# Tuning a nanobody against a DUF3052 protein

The target is a DUF3052 domain-containing protein from a Candidatus Saccharibacteria bacterium.

Target sequence: MARYSDKSLVNKLGLKTDMTSMFLHAPDEYYEALGIPVQLSDVKQYEFMHAFFTDKSRMAKEAPILVRNLADKGMLWISWPKKSAQKIVPSDITEQDLRDIFLPLGVVDIKVCAVTDVWSGLKFTWRKK

Starting nanobody, numbered sequentially along the chain: QVQLVESGGGLVQAGGSLRLSCAASGRSILFLRVGWFRQAQGKEREFVATIEGLSGDTYYTNSVKGRFTISRDDATNTVYLQMNSLKPEDTAIYYCAARPLLTLKVSFPEKDYDYWGQGTQVTVSS

Predicted starting complex, target first:
């Protein structure tokens, strides 16, 4: 019973089963690794959001909407391809681009991790007063 | 579950205009790809236009570019198709379709849309 890795992604992300959640643009392997059903939530504010991007301009367009729908104590995870994975998933996004786009919207990054072998993740929360 | 209700179809003379509406419920259109398809009698259903929820990016089939405009109203959770300079060949049943933005997919085949309205008839007389 060495299945510890099957639970590590939800723990790594801080995802709980009772959270209102939104998942956007993710690769199929993310949903497989997550290991829980993804359901449509009909809410205005999400306790957990995770969006994946490969295109900087698209990320910039969507970021204000993501942050506007982030609950007061919510977690916003943004993922982009690792530099080592550029041959597999080409991207013009750097980690600094995430900060340049999201910090002006009133959130701050608090954690970085590998989400999969291909994708990095940066966790944002609302800036404290 | 997402539900879609089309309206605004009808009979119009060639060169005229119509505005189709697609009222969505069950999820904000900000988190859906919403598109229009059409099916003429005896033909297969074909892609017309789509709007991405988050980015607002729009895409059109070549035969309608410059004549049709897809748009949305977030407050009413409604997507519109403004059809100008209508031609008899635009005669069809028009369907609203939607999919969640769960995966990063850039193609717009009919099979990629999960939710469908019942359709609204547009008839363009010569």
């Amino acid at each position: 019973m060495a299945r510890y890795s099957d639970k590590s992604l939800v723990n790594k992300l801080g995802l709980k089963t009772d959270m209102t959640s939104m998942f956007l643009h993710a690769p199929d392997e993310y949903y497989e690794a997550l290991g829980i059903p993804v359901q449509l939530s009909d809410v205005k504010q999400y306790e957990f959001m995770h969006a994946f991007f490969t295109d900087k301009s698209r990320m910039a367009k969507e970021a204000p909407i993501l942050v506007r729908n982030l609950a007061d104590k919510g977690m916003l995870w943004i993922s982009w391809p690792k530099k080592s994975a550029q041959k597999i998933v080409p991207s013009d996004i750097t980690e600094q681009d995430l900060r340049d786009i999201f910090l002006p919207l009133g959130v701050v990054d608090i954690k970085v991790c590998a989400v999969t072998d291909v994708w990095s993740g940066l966790k944002f929360t609302w800036r404290k007063k | 579950q997402v539900q879609l209700v089309e309206s605004g179809g009808g009979l119009v003379q060639a060169g005229g205009s119509l505005r189709l509406s697609c009222a969505a419920s069950g999820r904000s259109i900000l988190f859906l790809r919403v598109g229009w398809f059409r099916q003429a009698q005896g033909k297969e259903r074909e892609f017309v236009a789509t709007i991405e929820g988050l980015s607002g990016d729009t895409y059109y089939t070549n035969s309608v570019k410059g004549r049709f405009t897809i748009s949305r109203d977030d407050a009413t959770n409604t997507v519109y198709l403004q059809m100008n300079s209508l031609k008899p060949e635009d005669t069809a049943i028009y369907y609203c379709a939607a999919r969640p933005l769960l995966t990063l997919k850039v193609s717009f085949p009919e099979k990629d849309y999960d939710y469908w309205g019942q359709g609204t008839q547009v008839t363009v007389s010569s």

All structures and outcomes here are computed rather than measured, so every statement about binding is a prediction.

## 1. P100T and L104V

With the CDR3 swaps P100T and L104V, the modelled interaction gets much weaker. In the starting nanobody, Pro100 rests against target Leu40 and Leu104 against target His25, but the variant has no reliable pose. Both new residues branch close to the backbone, which may distort the loop. The starting design remains the template, the best so far.

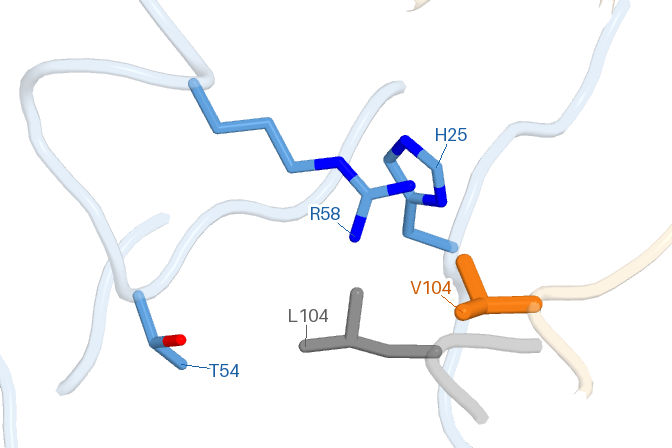
L104V near target His25, Thr54 and Arg58, with the old side chain gray, the new one orange and target residues blue. Only one of the repeated predictions is pictured each time, with dashes for its possible hydrogen bonds; the text follows the consensus of the predictions, so the two can differ.

## 2. L30I and Y115L

Pairing L30I in CDR1 with Y115L in CDR3 weakens the modelled interaction. Binder Leu30 sits against Ile65 on a target helix, whereas Ile30 only grazes Ile65 and Asn69. Leu115 also loses the tyrosine's faint contact with target Leu40. Leucine and isoleucine are similarly hydrophobic, so the looser packing at position 30 probably reflects shape.

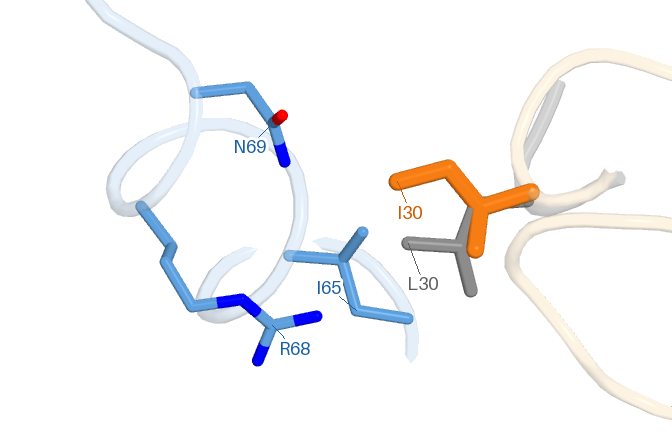
L30I beside target Ile65, Arg68 and Asn69.

## 3. P100L and K105R

P100L and K105R, both in CDR3, make the modelled interaction stronger, and this design becomes the template. Leu100 keeps the proline's contact with target Leu40, although binder Arg27 loses its own contact there. Neither lysine nor arginine at 105 steadily engages the target. A larger hydrophobic side chain may cover Leu40 better, but neither swap is tested alone.

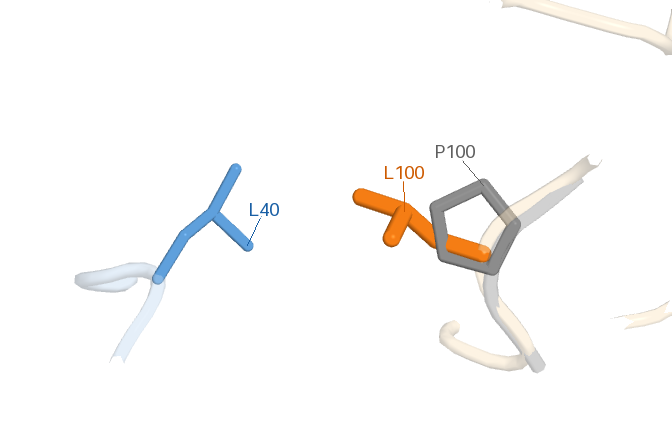
P100L next to target Leu40.

## 4. L104P and P109A

After the CDR3 swaps L104P and P109A, the modelled interaction gets stronger, and both carry forward. In the previous template, Leu104 only brushes target His25 and Arg58, while Pro104 settles against His25. Position 109 makes no lasting contact before or after. Proline restricts the backbone and might steady the loop here, though removing the other proline could also contribute.

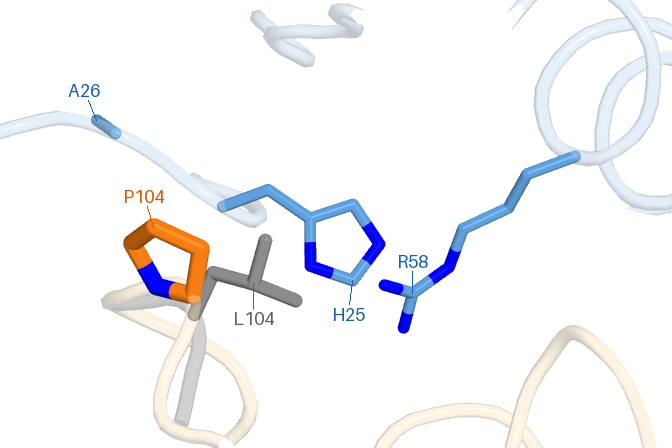
L104P with target His25, Ala26 and Arg58.

## 5. L54K and S55F

Changing CDR2 with L54K and S55F leaves the modelled interaction far weaker. The template's Leu54 nestles among target Leu24, Glu62, Ile65 and Leu66, while Ser55 just skims Lys61 and Glu62. The variant cannot be placed with confidence. Despite the nearby glutamate, burying lysine's charge among mostly hydrophobic residues is probably costly, and the bulky phenylalanine may add strain.

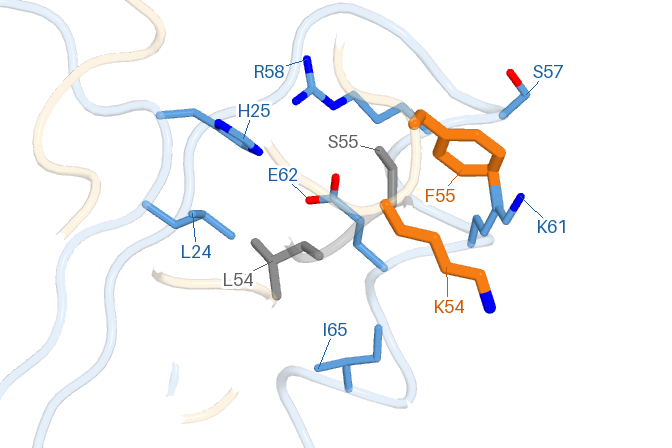
L54K and S55F among target Leu24, Lys61, Glu62 and Ile65.

## 6. T103R and Y115F

T103R and Y115F in CDR3 leave the modelled interaction essentially unchanged, so the template stays. Arg103 preserves the threonine's contact with target Tyr31 and adds a salt bridge to target Asp28. Phe115 gives up a light touch on target Leu40. The effects may cancel, or the salt bridge may barely repay the cost of drawing its charges away from water.

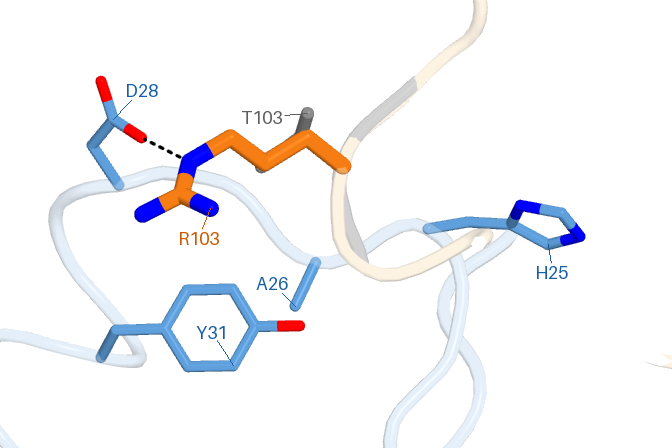
T103R near target Asp28 and Tyr31.

## 7. L30Y and Y115W

Under L30Y and Y115W, the modelled interaction gets weaker. Binder Tyr30 still lies against target Ile65, and Trp115 meets target Leu40 more fully than the tyrosine does. These contacts do not explain the decline, and neither swap is kept.

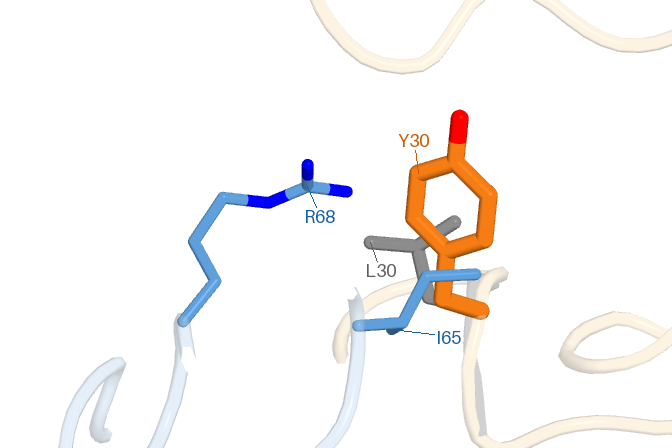
L30Y alongside target Ile65 and Arg68.

## 8. L102V and P104F

The CDR3 pair L102V and P104F weakens the modelled interaction greatly. The template's Leu102 contacts target Phe23, Tyr31 and Val38, and its backbone hydrogen-bonds to Tyr31 and to the backbones of His25 and Ala26. Binder Pro104 leans on His25 nearby. No dependable pose emerges for the variant. A shorter valine or a large ring replacing proline could upset this alignment, since hydrogen bonds need precise geometry.

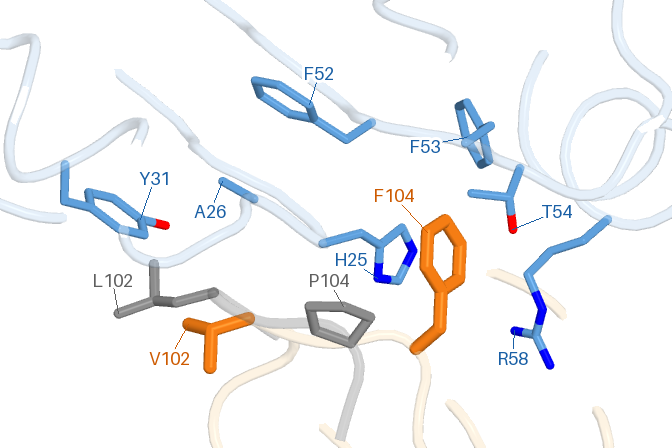
L102V and P104F with target His25, Ala26, Tyr31 and Arg58.

## 9. L30F and L54E

Combining L30F with L54E gives a much weaker modelled interaction. Both template leucines touch target Ile65, and Leu54 also reaches Leu24, Glu62 and Leu66. The variant's placement is uncertain, but Glu54 would bring a negative charge into a largely nonpolar site beside another glutamate. That is a plausible penalty, though Phe30 may share the blame.

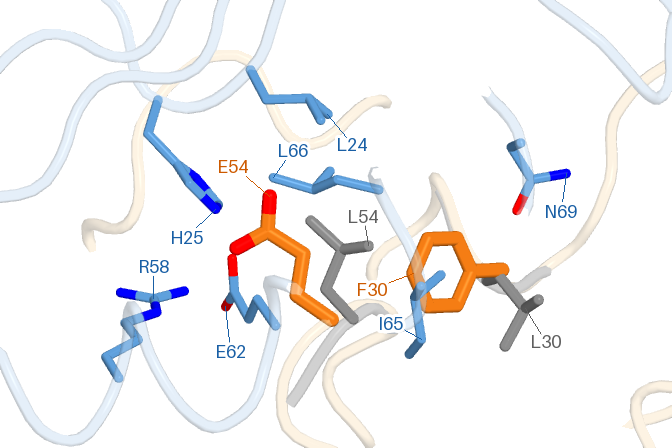
L54E and L30F laid onto the earlier design's pose, near target Leu24, Glu62, Ile65 and Leu66.

## 10. L54I and L100T

When L54I joins L100T, the modelled interaction weakens sharply. The template's Leu54 fits the patch around target Leu24 and Ile65, and Leu100 covers target Leu40, but the variant finds no convincing pose. Isoleucine may have an unsuitable shape despite being hydrophobic. Alternatively, the small, polar Thr100 may be responsible, since it also appears in design 1.

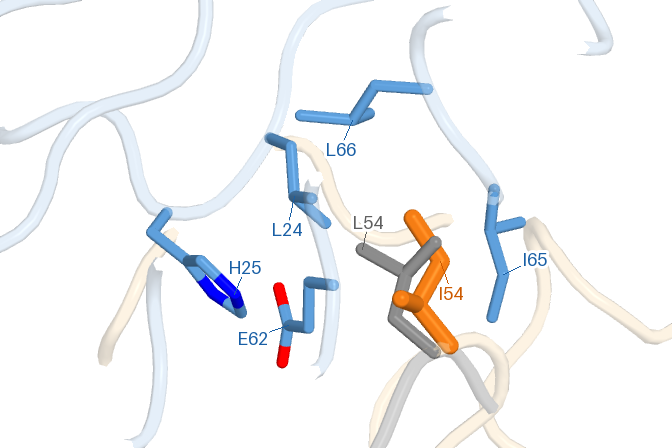
L54I among target Leu24, Glu62, Ile65 and Leu66.

## 11. P104I and F108L

P104I and F108L in CDR3 produce a weaker modelled interaction. Ile104 contacts target His25 just as proline does, and binder position 108 has no steady target partner in either form. The contacts offer no explanation, so the cause may lie in the loop's own shape or stiffness.

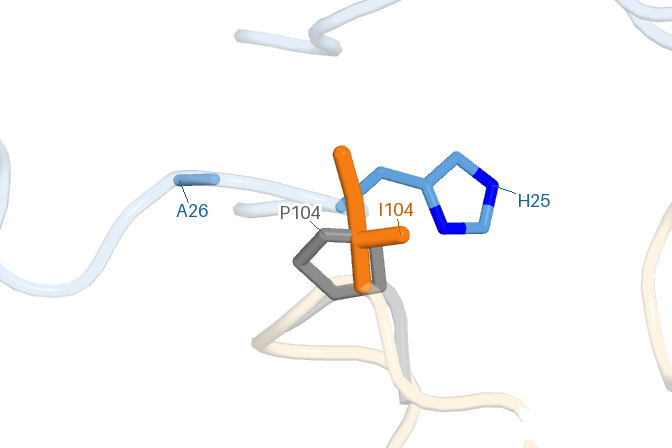
P104I beside target His25 and Ala26.

## 12. F31Y and L102F

With F31Y in CDR1 and L102F in CDR3, the modelled interaction becomes far weaker. The template's Phe31 lies against target Met22, Leu24, Met49 and Asn69, while Leu102 combines side-chain packing with backbone hydrogen bonds. The variant has no trustworthy pose. The added hydroxyl may be poorly tolerated on a mostly hydrophobic surface, or the rigid ring at 102 may push the backbone away from its partners.

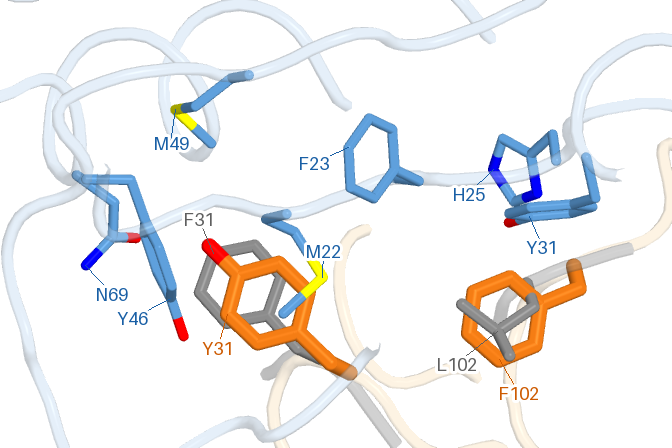
F31Y and L102F near target Met22, Phe23, Tyr31 and Met49.

## 13. R27M and L102M

Introducing R27M in CDR1 and L102M in CDR3 strengthens the modelled interaction, giving a new template. Binder Arg27 contacts target Met22, whereas Met27 reaches both Met22 and Leu40. Met102 retains the backbone hydrogen bonds and the packing with target Tyr31 and Val38, trading Phe23 for Leu40. Binder Leu101 meanwhile loses contact with target Leu24. Flexible, nonpolar side chains gathering around Leu40 may explain the gain, though their shares cannot be separated.

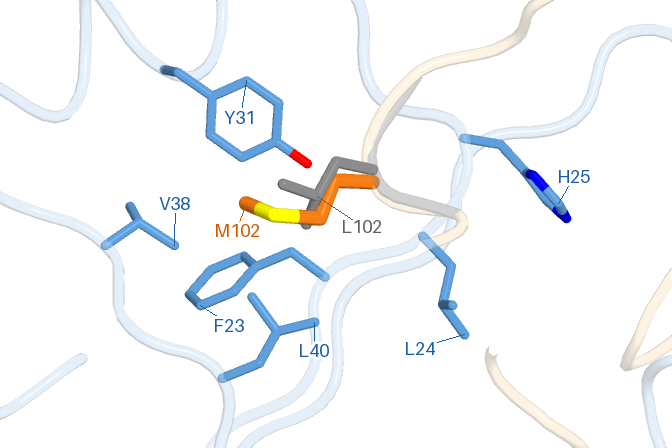
L102M with target Phe23, Tyr31, Val38 and Leu40.

## 14. L101W and P104W

L101W and P104W in CDR3 make the modelled interaction much weaker. The template's Leu101 and Pro104 both touch target His25, and Leu101 also forms a backbone-to-backbone hydrogen bond with it. The variant cannot be positioned reliably. Two tryptophans are probably too bulky for a loop that approaches the target so closely.

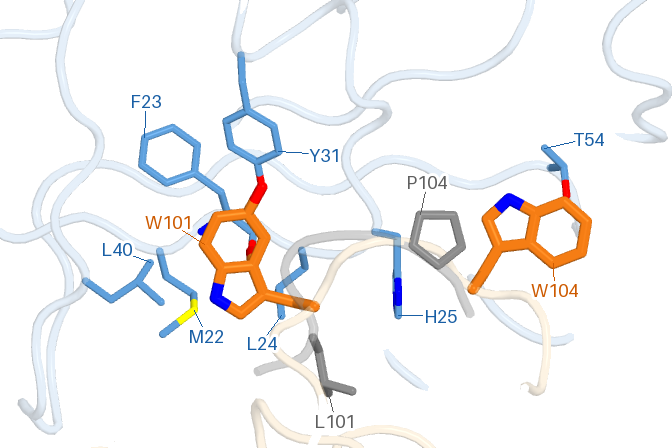
L101W and P104W around target Leu24, His25 and Leu40.

## 15. L54K and T103S

For L54K paired with T103S, the modelled interaction is far weaker. The template's Leu54 occupies the patch between target Leu24 and the Ile65 helix, and Thr103 touches target Tyr31. No clear pose is found after the swaps. Lys54 also appears in design 5, which makes buried charge the likelier cause, although losing threonine's methyl group may matter too.

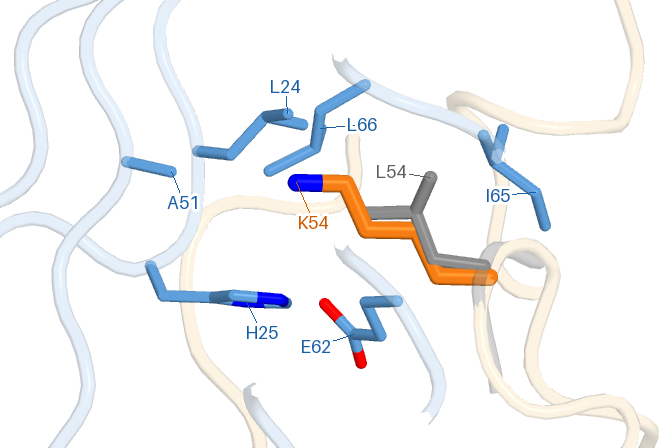
L54K laid onto the earlier design's pose, among target Leu24, Glu62, Ile65 and Leu66.

## 16. M27S and M102L

M27S with M102L greatly weakens the modelled interaction. Both template methionines touch target Leu40, with Met27 also covering Met22, and the variant lacks a credible pose. Restoring Leu102 makes this design identical to design 4 except for serine in place of arginine at 27. That comparison points to Ser27, which is probably too short to reach target Met22.

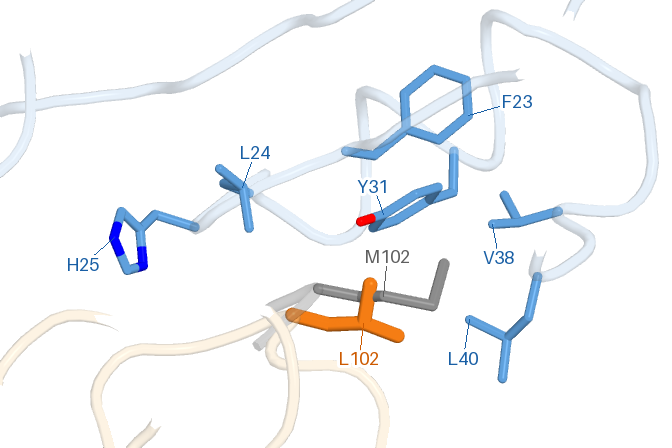
M102L near target Phe23, Tyr31, Val38 and Leu40.

## What this target wants from a binder

Design 13 is the overall best, with a modelled interaction much stronger than at the start and a confidently predicted interface. It carries R27M, P100L, L102M, L104P, K105R and P109A.

Final nanobody: QVQLVESGGGLVQAGGSLRLSCAASGMSILFLRVGWFRQAQGKEREFVATIEGLSGDTYYTNSVKGRFTISRDDATNTVYLQMNSLKPEDTAIYYCAARLLMTPRVSFAEKDYDYWGQGTQVTVSS

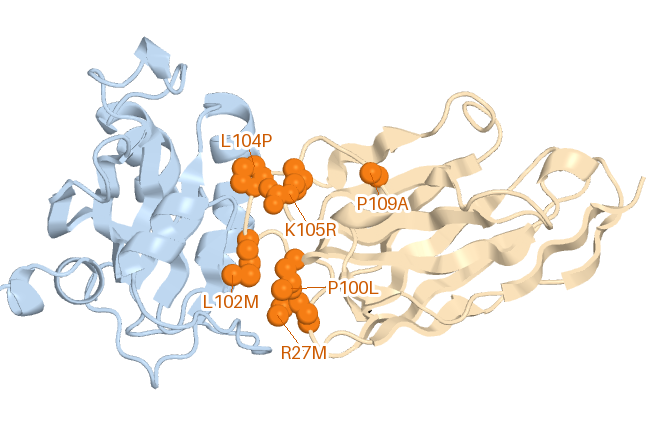
The whole final complex, with the target pale blue, the binder pale orange and side chains that differ from the start as orange spheres.

The predictions favor well-fitted hydrophobic side chains. In CDR1, that means a long Met27 over target Met22 and Leu40, Leu30 against target Ile65, and Phe31 on the surface around target Met22, Leu24 and Met49. In CDR2, Leu54 fills the patch by target Leu24, Ile65 and Leu66, while Asp57, never varied, forms a salt bridge with target Lys61.

In CDR3, the predictions favor Leu100 and Met102 against target Leu40, with Leu101 and Pro104 against target His25. The backbone at binder positions 101 and 102 hydrogen-bonds to the target's His25–Ala26 loop, and Thr103 rests on target Tyr31, where arginine also seems tolerated.

The predictions disfavor charge at binder position 54, small polar residues at 27 or 100, and large rings at 30, 101, 102 or 104. Even conservative swaps at 30, 31 and 54 appear in designs predicted to be weaker. Because the swaps come in pairs, most of these preferences remain inferences.